Mutations in a minibinder designed against a bacterial GxxExxY protein

The target was a bacterial GxxExxY protein.

Target sequence: MEEKILYKDESYELVGCAYRVFNSLGYGDHERIYGNAYVIELEEKGFKFKRELCCRRFHKGKQVGKYFLDFLVKKEHHIVVELKVGREIHLRFKKQVLQYLQATGIRLGIIFLFSPSGVVFERIIL

Starting binder sequence: MYTEKEELKVQIEIKIQLLFDLAKELIKALRELKKVKNSKGNDKDKKKEIKKLQKRIFNLINNIIPIIKKIIKIIKKLQ

Co-folded model of the target and the binder:
Amino acid sequence: MEEKILYKDESYELVGCAYRVFNSLGYGDHERIYGNAYVIELEEKGFKFKRELCCRRFHKGKQVGKYFLDFLVKKEHHIVVELKVGREIHLRFKKQVLQYLQATGIRLGIIFLFSPSGVVFERIIL
Amino acid sequence: MYTEKEELKVQIEIKIQLLFDLAKELIKALRELKKVKNSKGNDKDKKKEIKKLQKRIFNLINNIIPIIKKIIKIIKKLQ
């Protein structure tokens, strides 16, 4: 019996959403535009979602910063989705997603990069 | 226990499925382009539709090429 891979079918659907956004828009738009187009894809595919996840950082019990992740999505499982525009997925983005997973117990995040040469995605696993 | 090898398998399976989907869309777009080029009709409308299809084809190819490159990298890692 082949082992079931962590949320493979949901990942495939979410990856497909990002590629269809790029197939339609290409490269060259502001990150917000890709986010808005991704919402249309999520709705069409029947995902529930929240936008702009606030993530807080603490030192000695005091808040020292915050950042936002783009989406928490769900069909069967909660998955974090982060969209970026640029040439590479910076290590800082991967760390931010992982920190959120650790704080919430969510097991999977996916970062999508919209680049001049296409879409790249990376799965972050707790 | 989830392993790096299992994650590489997930990556390949997702990428292969996506590659087939994108290839189907590319073939469909190429067939539509040929159909529009051979159609009778207003030249201005034909040029507009051809430009739209060419942009779509360009975007599809730009998505397909990196997927293939990533698949090759994963295959090398699994050796």

All structures and effects on binding described here came from a structure prediction model, not from experiments.

The first mutant, Q17→S + K55→R, was a poorer predicted binder than the reference, meaning the best design so far, here the starting binder. Binder Q17 in helix 1 had rested against target Y12, while K55 in helix 2 had only grazed target L25. The model could not place the mutant confidently, so neither mutation could be singled out, and both were dropped.

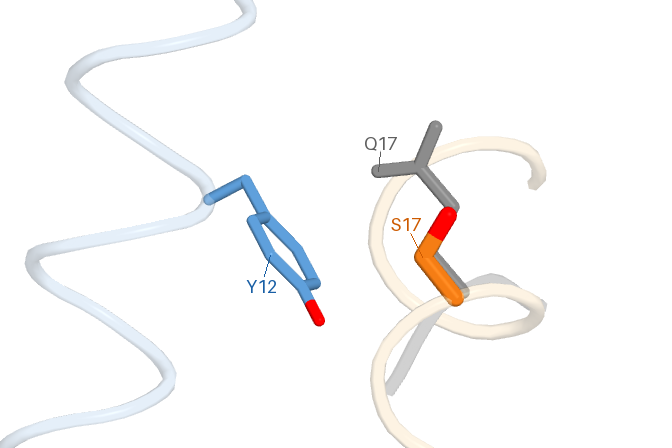
Q17→S beside target Y12, with the old side chain gray, the new one orange and target residues blue. In every panel, a dashed line is a polar contact in that particular model; the text follows the consensus of the predictions, so the two can differ.

Predicted binding improved with E13→D in helix 1, which became the reference. Glutamate had both packed against target K8 and formed a salt bridge with it, whereas the shorter aspartate kept only the bridge. The contacts did not explain the gain.

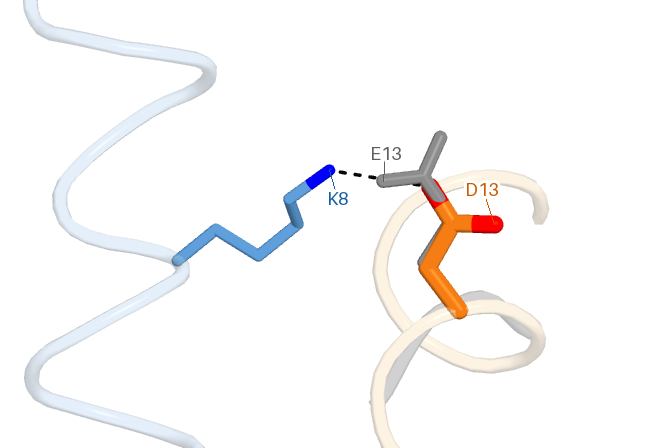
E13→D with target K8.

Q11→S, also in helix 1, was expected to hurt considerably and was discarded. Glutamine had lain against target F121, but serine, probably too short to reach that ring, made no lasting contact with the target.

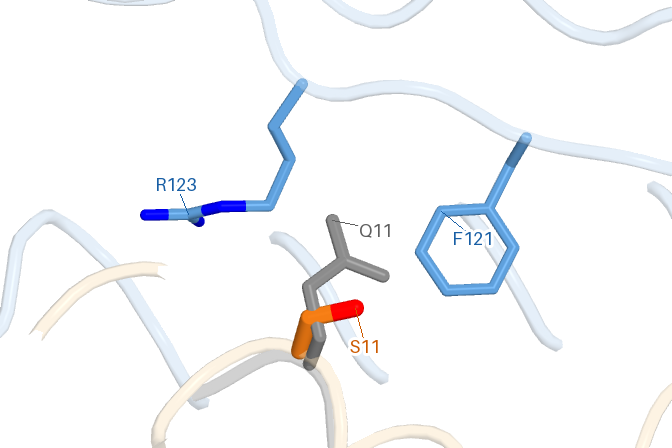
Q11→S with target F121 and R123.

The Q17→R mutant was more likely to bind, by the model, and replaced the reference. Arginine preserved the packing on target Y12 and added a salt bridge to target D9. This charge pairing plausibly outweighed the accompanying loss of contact between binder I14 and target K8.

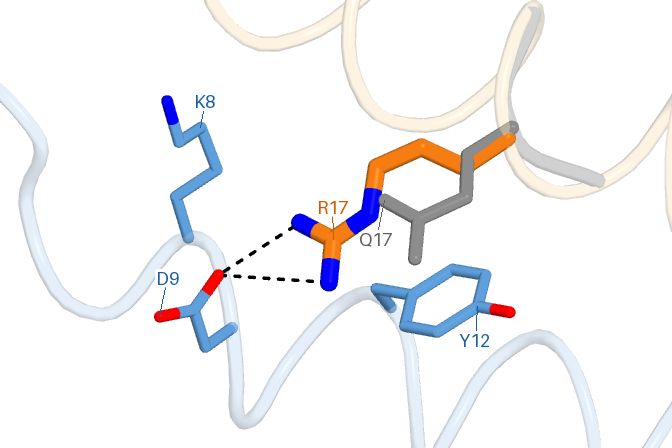
Q17→R with target K8, D9 and Y12.

N62→K + P66→N in helix 2 improved predicted binding, and both mutations were carried forward. Lysine packed on target F22, as asparagine had, and also hydrogen-bonded to the backbone of target P116. Proline had only brushed target S117, whereas N66 formed a hydrogen bond with the backbone of target V119. Binder K70 now met target V120, and I14 regained target K8. The new bonds or the removal of a helix-straining proline may have helped, but their contributions could not be separated.

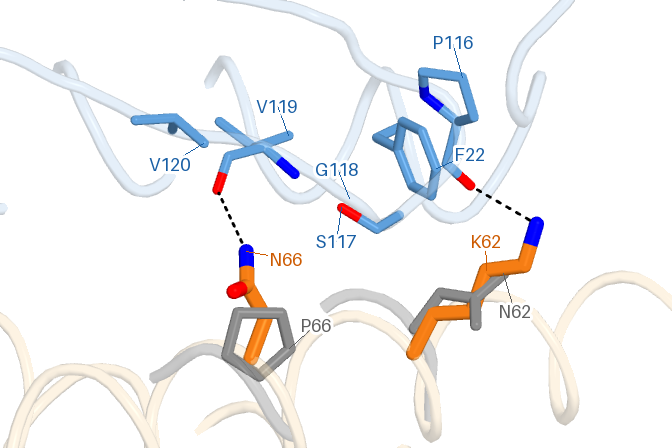
N62→K + P66→N with target F22 and P116 through V120.

With R17→H, predicted binding was sharply reduced, so arginine stayed. Histidine still packed on target Y12 but lost the salt bridge to target D9, presumably because it is shorter and mostly uncharged. Binder V10, D13 and I14 also stopped packing on target K8. New contacts from V10 to target R123 and from D13 to target Y12 evidently did not compensate.

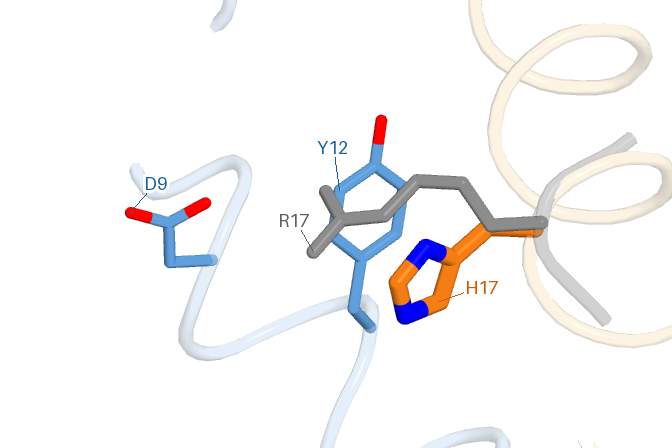
R17→H with target D9 and Y12.

Y2→F, in the binder's N-terminal loop, left predicted binding essentially unchanged and was not adopted. Tyrosine had packed on target I125, and phenylalanine touched target I5 and L6 as well. The hydroxyl therefore seemed dispensable, and the wider hydrophobic contact brought no clear benefit.

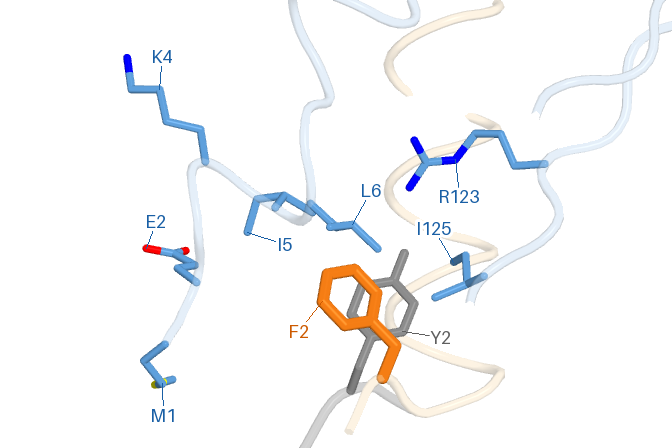
Y2→F among target residues including I5, L6 and I125.

D13→F likewise made little difference to predicted binding, and the reference kept aspartate. The ring packed on target K8 but could not form the salt bridge. Binder I14 shifted from target K8 to S11, N66 moved its hydrogen bond from target V119 to S117, and K70 left target V120. The bridge at position 13 thus appeared replaceable, unlike the one at position 17.

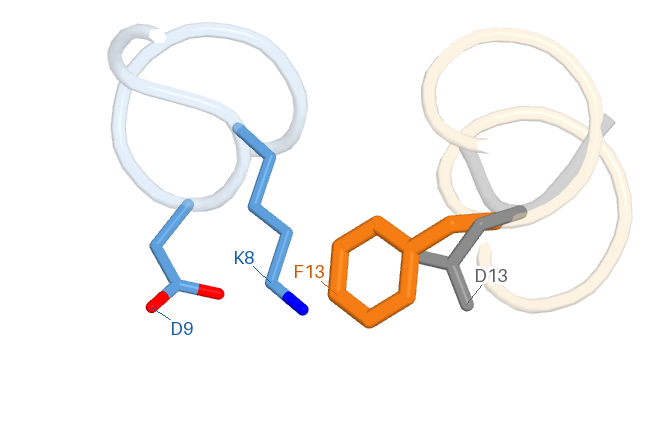
D13→F with target K8 and D9.

N59→M in helix 2 gave a poorer predicted binder and was rejected. Asparagine had packed on target F22 and N23 and hydrogen-bonded to their backbone, while methionine retained only the packing on F22. Among other shifts, binder L22 lost target Y19 and L60 lost target N23. The amide probably held this end of the interface in a way that a nonpolar side chain could not.

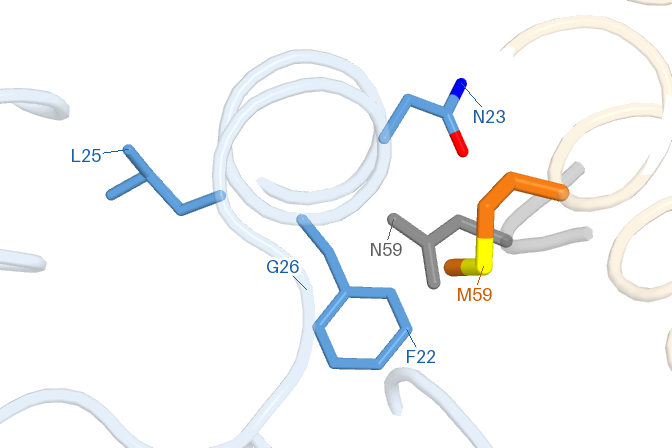
N59→M with target F22, N23, L25 and G26.

The model expected E7→Q in helix 1 to hurt, and it was not kept. Glutamate had packed on target R123 and I125 and formed a salt bridge with R123. Glutamine touched only I125, and binder Q11 also lost target F121. Since the two side chains are nearly the same size, the missing charge was the likely cause.

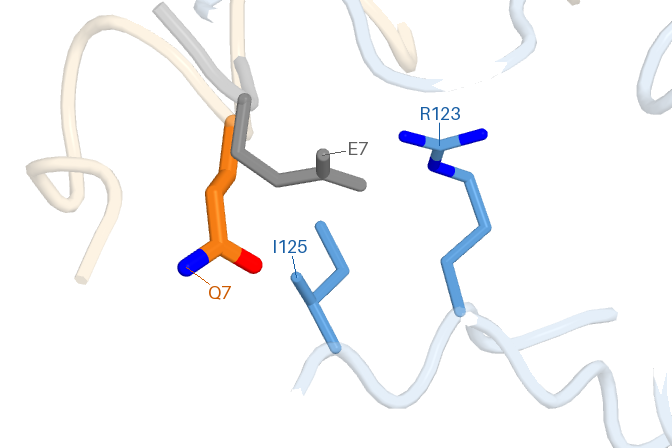
E7→Q with target R123 and I125.

The K62→F mutant was much less likely to bind, by the model, so lysine remained. Phenylalanine lost both the packing on target F22 and the hydrogen bond to target P116, and merely skimmed P116 and S117. Binder N66 switched from target V119 to S117, and I14 lost target K8. The site seemed to suit a flexible chain with a hydrogen-bond donor at its tip better than a rigid ring.

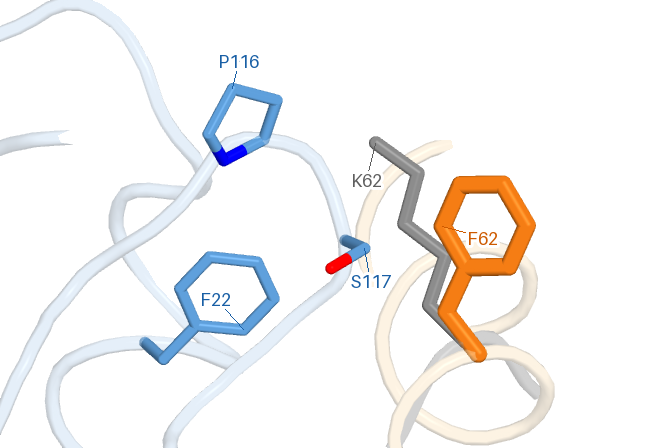
K62→F with target F22, P116 and S117.

Predicted binding was reduced by L18→F + K70→S, and neither mutation was retained. Leucine in helix 1 had packed on target Y12, V15 and Y19, and phenylalanine reached G16 too. In helix 2, serine gave up lysine's contact with target V120 and found no steady replacement. Binder Q11, I14 and D21 lost their packing on target F121, V15 and Y12, respectively. Crowding by the ring or the short reach of serine could have been responsible.

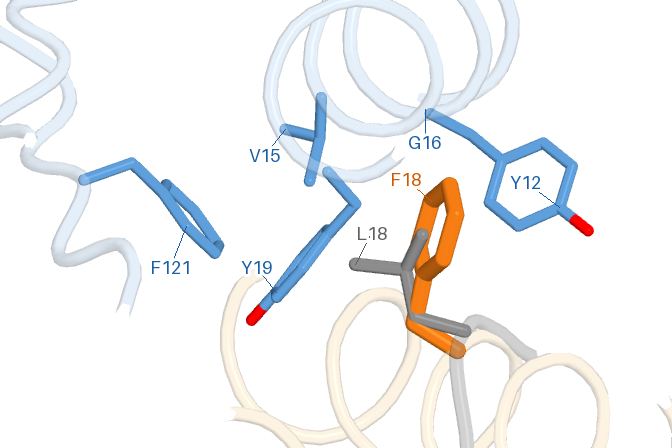
L18→F with target Y12, V15, G16, Y19 and F121.

K70→Q was a better predicted binder and became the reference. Glutamine exchanged the packing on target V120 for a hydrogen bond to the backbone of target V119, which may have anchored helix 2 more precisely. Binder Q11 lost target F121 here as well, suggesting that this contact alone had not explained the large cost of Q11→S.

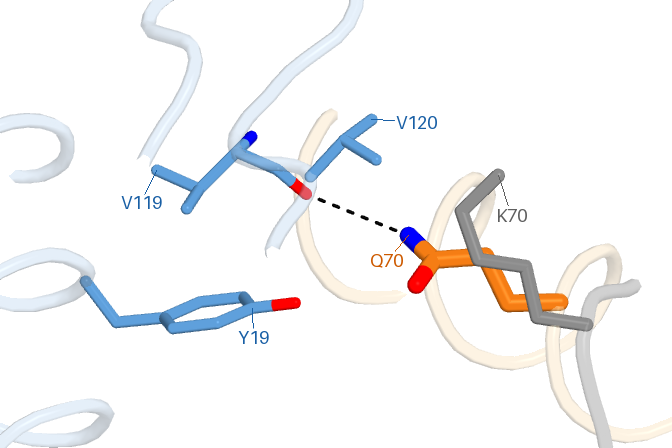
K70→Q with target Y19, V119 and V120.

L18→I + L60→I was expected to help, and the pair was carried forward. Like the leucines before them, I18 in helix 1 packed on target Y12, V15 and Y19, and I60 in helix 2 packed on target N23. The unchanged partners offered no explanation, and neither mutation was tested alone.

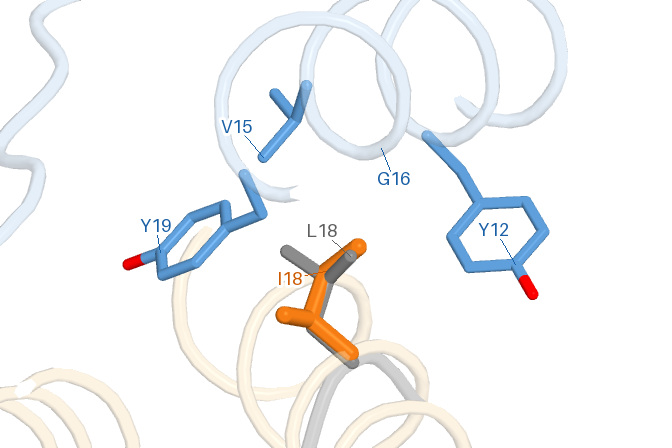
L18→I with target Y12, V15, G16 and Y19.

L22→F + K62→Q produced a far poorer predicted binder and was discarded. In helix 1, phenylalanine extended leucine's contact with target Y19 to R20 and N23. Glutamine, however, lost lysine's hold on target F22 and P116. Binder N59 also left target F22, and V10 and I14 left target K8, although Q11 gained contact with target F121. The result echoed K62→F, but the bulkier residue at position 22 may have contributed.

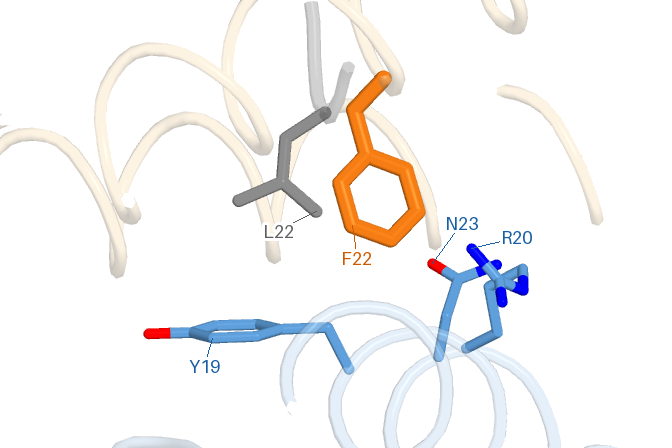
L22→F with target Y19, R20 and N23.

Predicted binding was about the same after N66→G, and the reference stood. Asparagine had packed on target S117 and hydrogen-bonded to the backbone of target V119, whereas glycine made only glancing contact with S117. The asparagine's bond may have been redundant, since binder N63 and Q70 also engaged that backbone.

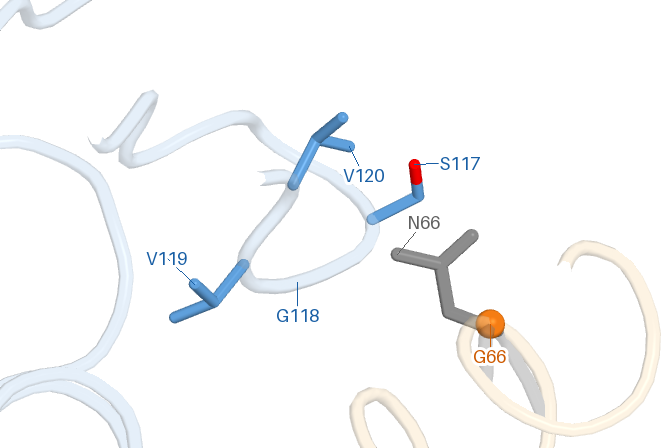
N66→G with target S117, G118, V119 and V120.

The best design overall combined E13→D + Q17→R + L18→I + L60→I + N62→K + P66→N + K70→Q. It was a far better predicted binder than the starting design, and its interface was modelled with confidence.

Final binder sequence: MYTEKEELKVQIDIKIRILFDLAKELIKALRELKKVKNSKGNDKDKKKEIKKLQKRIFNIIKNIINIIKQIIKIIKKLQ

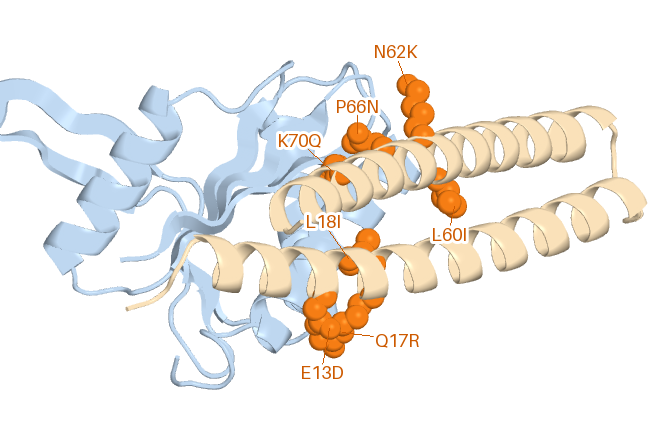
The final complex, with the target pale blue, the binder pale orange and side chains differing from the start as orange spheres.

On helix 1, the predictions favored an acid at binder position 7 facing target R123 and a long, positively charged residue at 17 reaching target D9 across Y12. Aliphatic side chains at 14, 18 and 22 covered the target surface formed by Y12, V15, Y19 and F121. On helix 2, the predictions favored side chains able to hydrogen-bond to the target backbone: asparagine at 59 beside F22 and N23, lysine at 62 beside P116, and glutamine at 70 beside V119. Binder N63 contacted target Y19, F22, N23 and V119 but was never varied.

Binder positions 2, 13 and 66 tolerated substitution. The model disfavored removing the charge at 7 or 17, shortening Q11 to serine, and placing methionine at 59 or phenylalanine at 62. Phenylalanine at 18 or 22 touched more of the target but appeared only in poorer predicted binders, each time alongside another mutation.